# Fitting an antibody Fv to a winged helix-turn-helix regulator

A surface that mixes nonpolar patches with charged side chains poses a chemical problem: a binder must cover the patches without burying the charges unpaired. Here such a surface spanned helices, strands and loops of a winged helix-turn-helix transcriptional regulator from Candidatus Methanarcanum hacksteinii.

Target sequence: MELPATRSIHEGLDFEIVNKMESNPKITRTELASDLGVAESTISNHISSLIADGYIAREGSKKTGVWVILRK

Starting Fv: VH: EVQLVESGGGLVQPGGSLRLSCAASGFTLSNYWTHWVRQAPGKGLEWVGLIIRSIGKTIYDPKFQDRATISADNSKNTAYLQMNSLRAEDTAVYYCARHLSGRFDYWGQGTLVTVSS VL: DIQMTQSPSSLSASVGDRVTITCRASRDILDLLNWYQQKPGKAPKVLIYYADQLEEGVPSRFSGSGSGTDYTLTISSLQPEDFATYYCLQTFETSVTFGQGTKVEIK

Co-folded model of the target and the binder:
Amino acid sequence: MELPATRSIHEGLDFEIVNKMESNPKITRTELASDLGVAESTISNHISSLIADGYIAREGSKKTGVWVILRK
Amino acid sequence: EVQLVESGGGLVQPGGSLRLSCAASGFTLSNYWTHWVRQAPGKGLEWVGLIIRSIGKTIYDPKFQDRATISADNSKNTAYLQMNSLRAEDTAVYYCARHLSGRFDYWGQGTLVTVSS
Amino acid sequence: DIQMTQSPSSLSASVGDRVTITCRASRDILDLLNWYQQKPGKAPKVLIYYADQLEEGVPSRFSGSGSGTDYTLTISSLQPEDFATYYCLQTFETSVTFGQGTKVEIK
Repeated sequence: MELPATRSIHEGLDFEIVNKMESNPKITRTELASDLGVAESTISNHISSLIADGYIAREGSKKTGVWVILRK
Repeated sequence: EVQLVESGGGLVQPGGSLRLSCAASGFTLSNYWTHWVRQAPGKGLEWVGLIIRSIGKTIYDPKFQDRATISADNSKNTAYLQMNSLRAEDTAVYYCARHLSGRFDYWGQGTLVTVSS
Repeated sequence: DIQMTQSPSSLSASVGDRVTITCRASRDILDLLNWYQQKPGKAPKVLIYYADQLEEGVPSRFSGSGSGTDYTLTISSLQPEDFATYYCLQTFETSVTFGQGTKVEIK
């Protein structure tokens, strides 16, 4: 998907995931699943989609990486 | 009609510098991420880095972090890769590629950089 | 840094053969895996993205599968034009990583 000049995530699980990542860039998928009351596989599917669509990125250079918000 | 054309390759001495260009046509470069990928003769593909226009960020493979700079000029619809402190092992064909929805859907033809004394 | 290991490094096969190439990531990449084809003297061309999505215009004899750390590219019936080198690429991290490549030669 092309990266549009403007867009935002305003509601829903994607919104909650992105907010959690913004507040805690090192948050794990397990923590997201626990915090948001959903299965870890659900978190993984949303994260995969968010990365593929250009909303977030995983910046990993060490043992642990961080989440970067590219669009909101 | 989408096209990317790399230029600026050539023969460079060790320790030298070079700026490569990636001219885009048929689309607006700043609406996409642009990657640089290189390939030494007879070897595999090696990612150099990217520019993400939406957050004004460049990201590099750690091995190039200290000596590569990726930039873009929107008025010329062109991205750039500046490489400094060149070594023989930097001899490669350098490609730029457009990022679309999780993949590199268009690549340029490549420009050859040869680092030799 | 996520390492991508392709297997095999090279293979020879006959026209009509089923060919499989594997790619292993050093950790889970959430299906964010591409397959590229490169012919001598040419830029790479994407075949598959998101592990199993066929790029428009790519023949249906190409398919992708796998999840987690283990991914496979399959060519169901090898054609003469499929002589090329194939690369996987992880796009889970912004520091993307190519596999080392698999050269497919036609007997």

All structures and effects on binding were computed, not measured. Binder residues are marked HC (heavy chain) or LC (light chain), and unmarked residues belong to the target. Numbering is sequential along each chain. Each trial was compared with the baseline, the best design up to that point.

## Trial 1: HC I59L + LC T91N

HC I59, in CDR-H2, grazed target E59, and LC T91, in CDR-L3, grazed target I51. The predicted outcome was a large loss of affinity, and the pair was discarded. No reliable binding pose emerged, a result that such faint contacts did not explain.

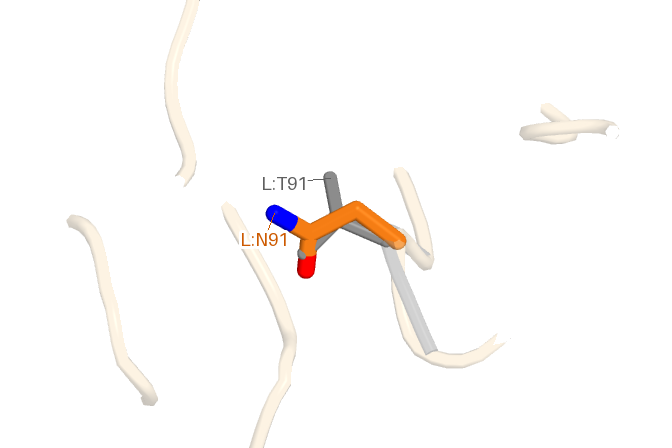
LC T91N overlaid on the baseline pose, with the old side chain gray and the new one orange; target residues, blue in other close-ups, are too distant to appear. These views use one predicted model apiece and draw its polar contacts as dashes; the text goes by what most predictions agree on, which may be fewer bonds.

## Trial 2: HC I52V + LC D28N

HC I52, in CDR-H2, had no steady target contact, whereas LC D28, in CDR-L1, formed a salt bridge with R29. With these substitutions, binding would probably be severely compromised, so neither was kept. The variant could not be placed with confidence. Asparagine resembles aspartate in shape but lacks its charge, which suggested a cause, although this trial could not separate the two changes.

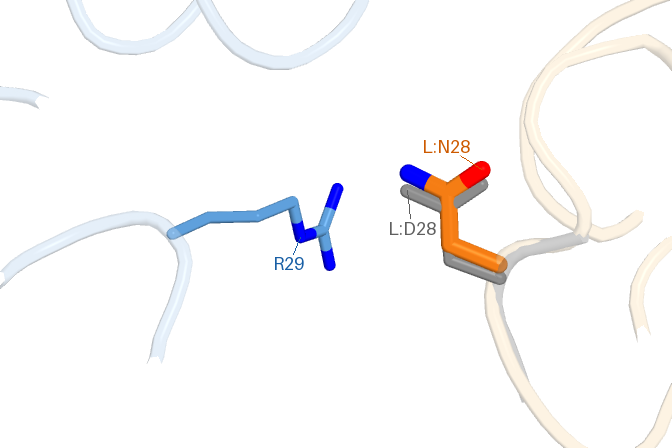
LC D28N overlaid on the baseline pose, beside target R29.

## Trial 3: HC N31G + HC S101N

HC N31, in CDR-H1, brushed E2 and L3, while HC S101, in CDR-H3, brushed M1 and A52. The variant was predicted to engage the target about as tightly as the baseline, which stayed in place. HC G31 retained a faint contact with E2, and HC N101 with A52. These peripheral side chains probably contributed little.

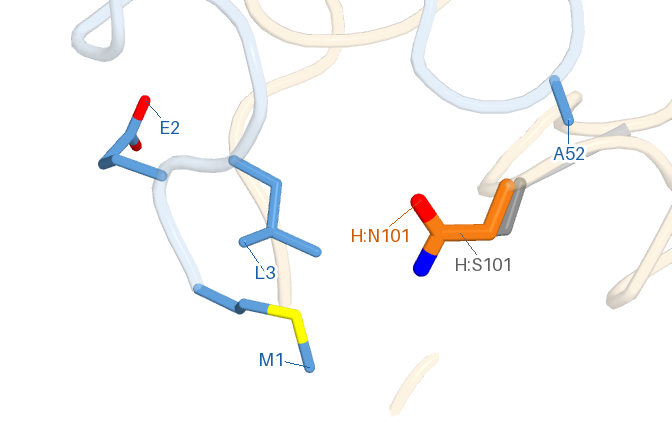
HC S101N with target M1, E2, L3 and A52.

## Trial 4: LC D28N

LC D28, the salt-bridge partner of R29, was now changed alone. The prediction was a large loss of affinity, and the substitution was rejected. No dependable pose was found. This change was therefore enough to account for trial 2, plausibly because the starting interface relied on that charge pair.

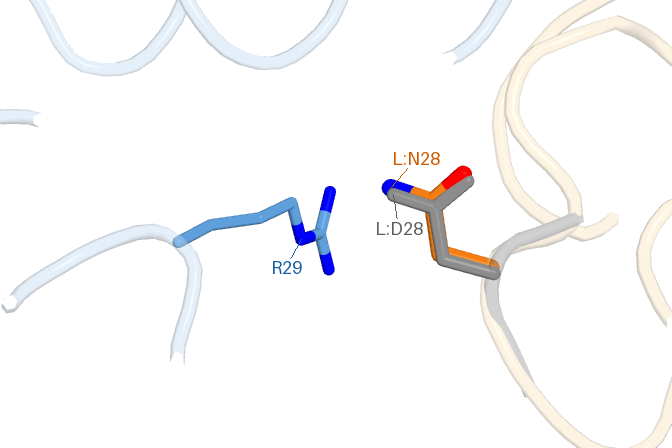
The single substitution LC D28N on the baseline pose, with target R29.

## Trial 5: HC I55R + HC K57R

In CDR-H2, HC I55 lightly touched V68 and L70, and HC K57 formed a salt bridge with E59. If both became arginine, binding would probably be greatly weakened, so the baseline stood. The variant's pose was uncertain. HC I55R put a charge near nonpolar residues, while HC K57R preserved charge but altered its geometry; either could have been responsible.

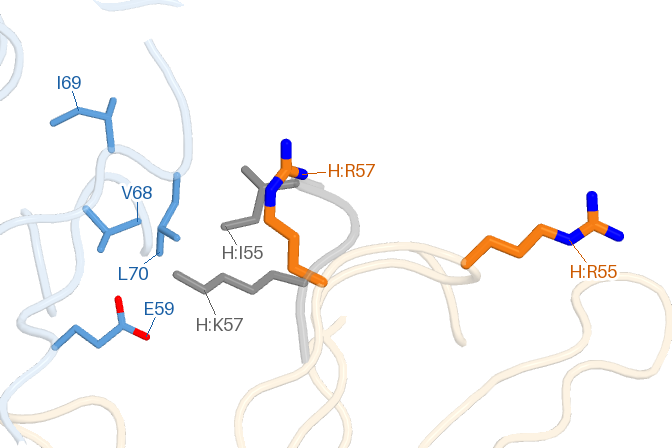
HC I55R + HC K57R on the baseline pose, with target E59, V68, I69 and L70.

## Trial 6: HC S101D + LC T91S

HC S101 made glancing contact with M1 and A52, as LC T91 did with I51. The binder bearing both substitutions was predicted to engage far less tightly than the baseline and was dropped. It had no convincing pose. The new carboxylate may have repelled nearby E2, or LC T91, also replaced in trial 1, may have supported its loop.

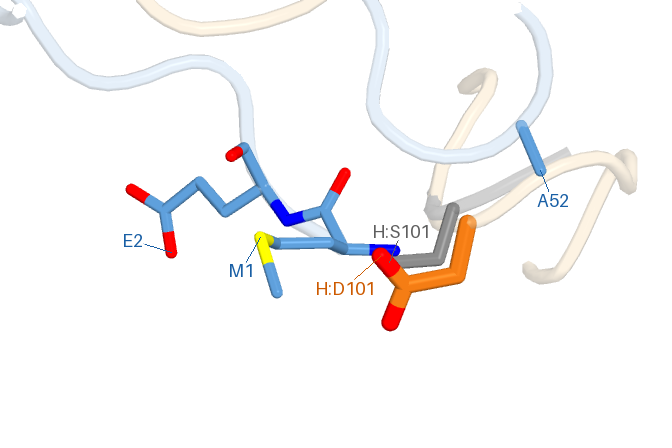
HC S101D on the baseline pose, with target M1, E2 and A52.

## Trial 7: HC I52P + LC L30D

HC I52 lacked a steady partner, but LC L30, in CDR-L1, rested against R29, S44 and I47 and made a backbone hydrogen bond to S48. The computed outcome was a large loss of affinity, and neither change was retained. No trustworthy pose remained. Burying aspartate in place of leucine would be costly, though proline might also have distorted CDR-H2.

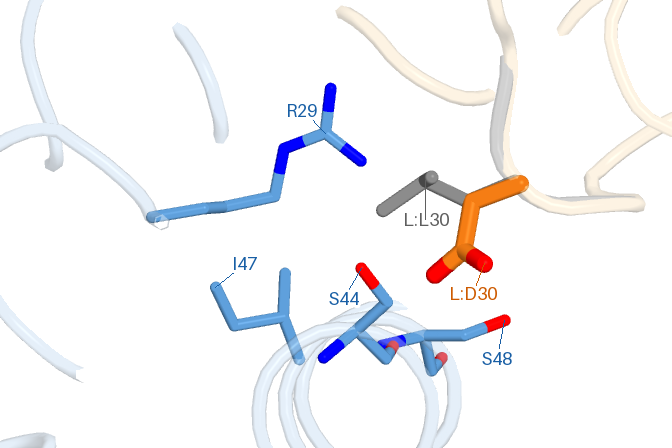
LC L30D on the baseline pose, with target R29, S44, I47 and S48.

## Trial 8: HC Y32R + LC F92L

HC Y32, in CDR-H1, skimmed E2, and LC F92, in CDR-L3, nestled against I51, R58 and W67. Were both replaced, binding would probably be badly compromised, so the pair was set aside. The complex could not be modelled confidently. Leucine may have covered the patch less fully than a flat ring, but its effect was not isolated.

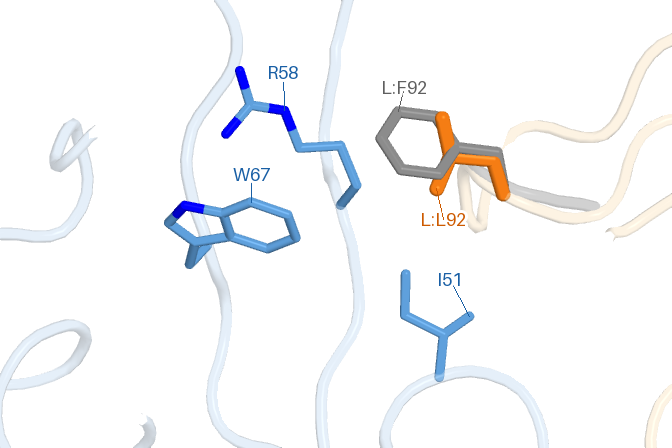
LC F92L on the baseline pose, with target I51, R58 and W67.

## Trial 9: HC W33Y + LC R27H

HC W33, in CDR-H1, lay against L70, while LC R27, in CDR-L1, had no consistent contact. This variant was expected to bind far less tightly than the baseline and was not kept. Its placement was unreliable. Shrinking the indole to a phenol may have reduced nonpolar packing, although a contribution from LC R27H could not be excluded.

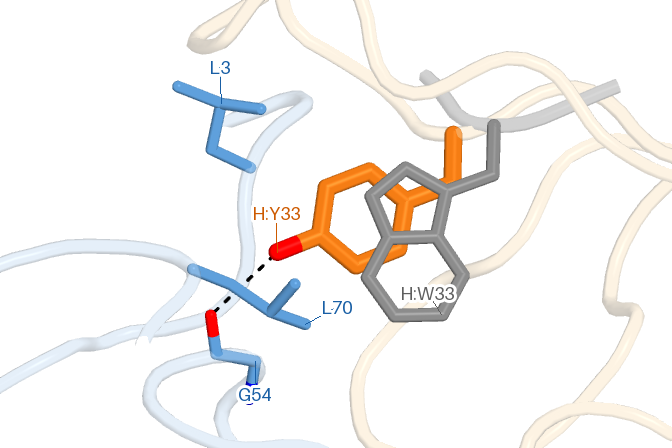
HC W33Y with target L3, G54 and L70.

## Trial 10: LC T94I

LC T94, in CDR-L3, shared a backbone-to-backbone hydrogen bond with R58, on a target strand. The predicted outcome was a gain of affinity, and this variant became the baseline. LC I94 kept the bond and added packing against A57, R58 and E59. Both residues are β-branched and suit an extended backbone, so the larger, nonpolar isoleucine probably preserved the geometry while covering more of the strand.

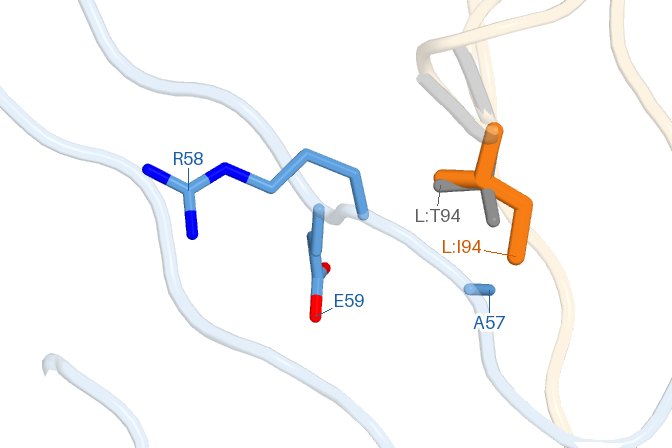
LC T94I with target A57, R58 and E59.

## Trial 11: HC N31D + LC I94V

HC N31 grazed E2, and LC I94 covered A57, R58 and E59. With these substitutions, binding would probably be compromised, so the baseline was unchanged. HC D31 only brushed L3. LC V94 kept the backbone bond but packed against E59 alone. Valine, one carbon smaller, apparently reached less of the strand, though a new negative charge near E2 might also have mattered.

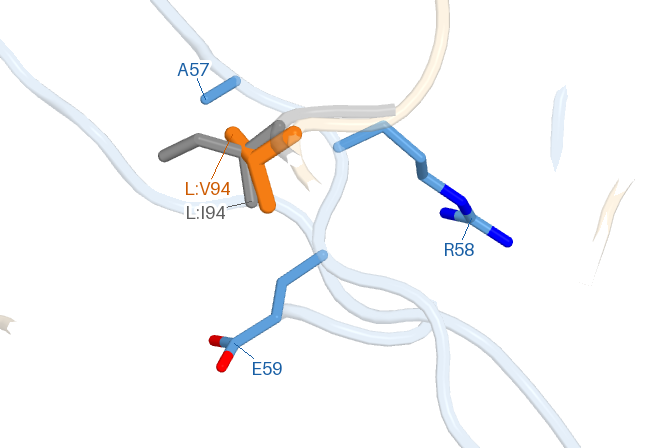
LC I94V with target A57, R58 and E59.

## Trial 12: LC R27I + LC E93D

LC R27 now lightly touched S61, and LC E93, in CDR-L3, made only marginal contact with R58 and G60. The binder bearing this pair was predicted to engage more tightly than the baseline, and both substitutions were carried forward.

LC D93 formed a salt bridge with R58, packed against E59 and hydrogen-bonded to the G60 backbone. LC I27 merely grazed R58, while HC N31 gained packing against L3. The shorter acid probably positioned its carboxylate better, although neither substitution was tested alone.

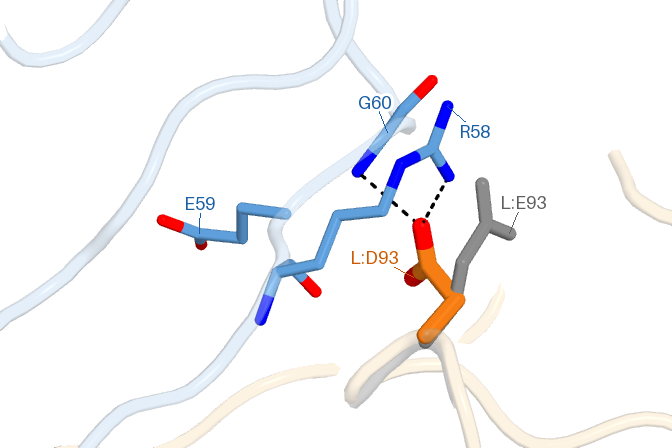
LC E93D with target R58, E59 and G60.

## Trial 13: HC K57Y + LC S95R

HC K57 was salt-bridged to E59, and LC S95, in CDR-L3, had no stable contact. The computed outcome was a gain of affinity, and both substitutions entered the baseline.

HC Y57 hydrogen-bonded to E59, while LC R95 just reached G60. Elsewhere, HC I52 settled against L70 and HC I59 against E59. Closer packing across CDR-H2 may have outweighed the lost salt bridge, but the credit could not be assigned to either change.

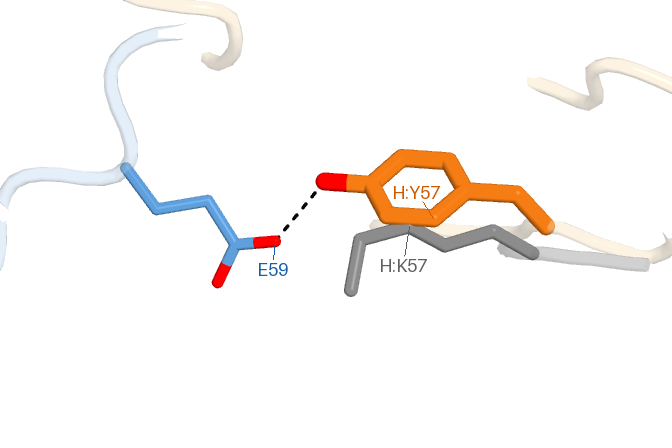
HC K57Y with target E59.

## Trial 14: LC F92Y

The ring of LC F92 contacted I51, R58 and W67. If it became tyrosine, binding would probably be little affected, and phenylalanine was retained. LC Y92 met the same residues, suggesting that the ring did the work and the hydroxyl was simply accommodated.

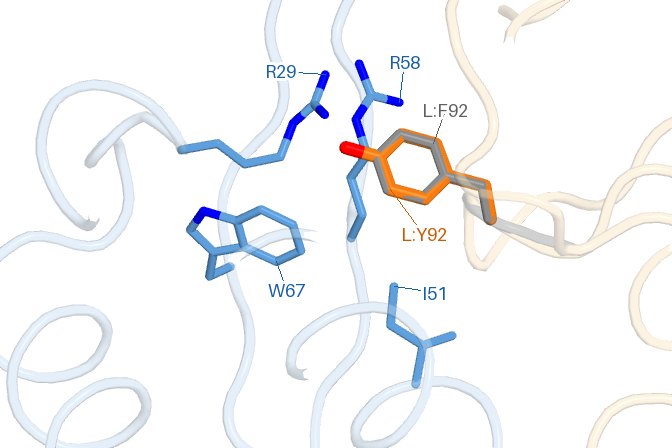
LC F92Y with target R29, I51, R58 and W67.

## Trial 15: HC Y32N + LC D28Q

HC Y32 now packed against E2, and LC D28 still paired with R29. The variant was modelled as binding about as tightly as the baseline and was not adopted. HC N32 had no steady contact, and LC Q28 only grazed R29. In contrast to trial 4, losing the charge was tolerated, perhaps because the contacts gained since then made the salt bridge dispensable. The different replacement or the accompanying substitution could also have mattered.

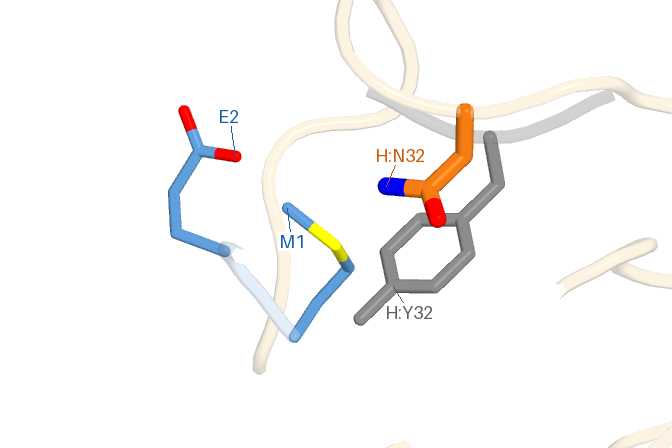
HC Y32N with target M1 and E2.

## Trial 16: LC D28G + LC Y50H

LC D28 paired with R29, while LC Y50, in CDR-L2, both packed against and hydrogen-bonded to S48. The prediction was essentially no change in affinity, and the baseline stood. LC G28 had no lasting contact, and LC H50 kept only the hydrogen bond. This again suggested that the R29 salt bridge was no longer essential, and that a smaller polar ring could serve S48.

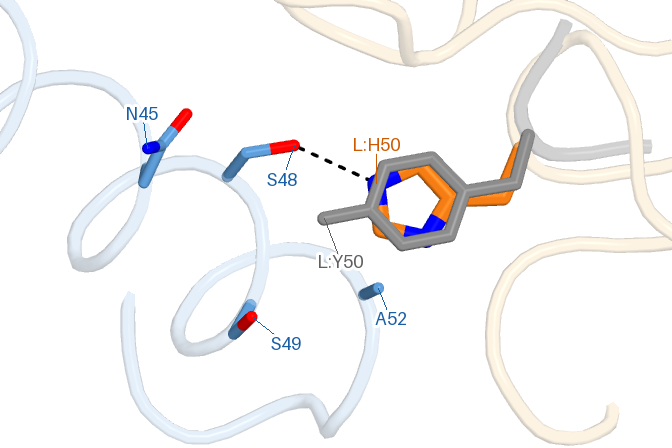
LC Y50H with target N45, S48, S49 and A52.

## Trial 17: HC I52T + LC L30S

HC I52 now rested on L70, and LC L30 retained its packing against R29, S44 and I47 and its backbone bond to S48. With both substitutions, binding would probably be severely compromised, so they were rejected. No credible pose was obtained. Each exchanged a nonpolar side chain for a smaller, polar one, likely sacrificing packing. As in trial 7, the effects of these two positions could not be separated.

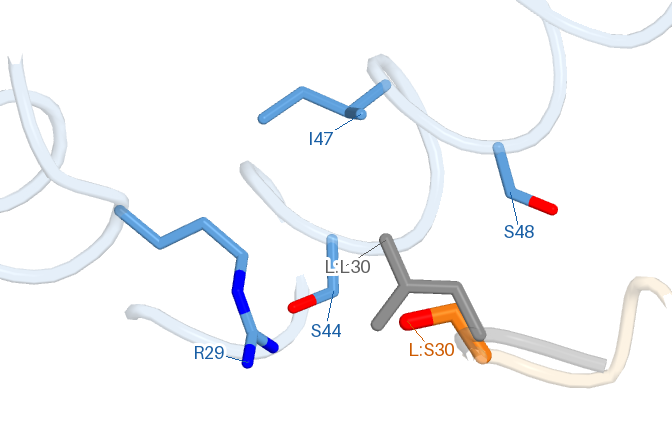
LC L30S on the baseline pose, with target R29, S44, I47 and S48.

## The resulting design: HC K57Y + LC R27I + LC E93D + LC T94I + LC S95R

The best design was the baseline established in trial 13. It was predicted to bind far better than the starting Fv, with a confidently modelled interface.

Final Fv: VH: EVQLVESGGGLVQPGGSLRLSCAASGFTLSNYWTHWVRQAPGKGLEWVGLIIRSIGYTIYDPKFQDRATISADNSKNTAYLQMNSLRAEDTAVYYCARHLSGRFDYWGQGTLVTVSS VL: DIQMTQSPSSLSASVGDRVTITCRASIDILDLLNWYQQKPGKAPKVLIYYADQLEEGVPSRFSGSGSGTDYTLTISSLQPEDFATYYCLQTFDIRVTFGQGTKVEIK

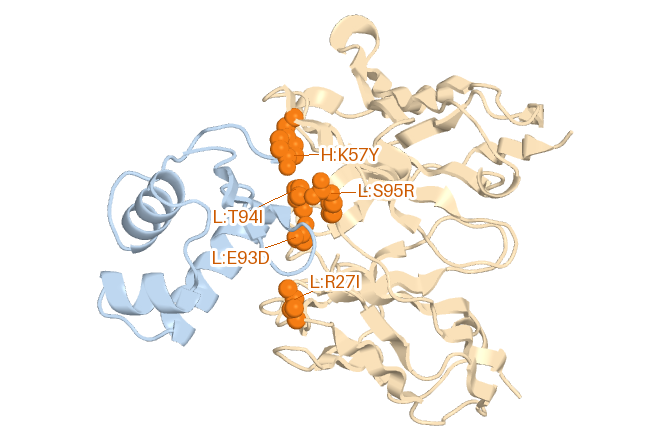
The final complex, with the target pale blue, the binder pale orange and the side chains that differ from the start as orange spheres.

## What this target asked of a binder

The predictions favored a close fit between CDR-L3 and the target strand from A57 to G60. This meant an aromatic ring at LC 92 against I51, R58 and W67, a short acid at LC 93 beside R58, and isoleucine at LC 94, adding packing to a backbone hydrogen bond. Only the last was established as a predicted gain by a single substitution.

Around that strand, the favored designs kept nonpolar bulk at LC L30 and LC L32 against the target helices, and at HC W33, HC I52 and HC I55 around L70. Hydrogen-bonding rings suited HC 57 opposite E59 and LC 50 opposite S48. An acid at LC 28 was the safest partner for R29, although the later interface tolerated its removal.

The predictions argued against charged or small polar residues at the nonpolar contacts, against shrinking HC W33, LC F92 or LC I94, and against replacing LC T91. Each of these cautions rested on paired substitutions and so remained an inference.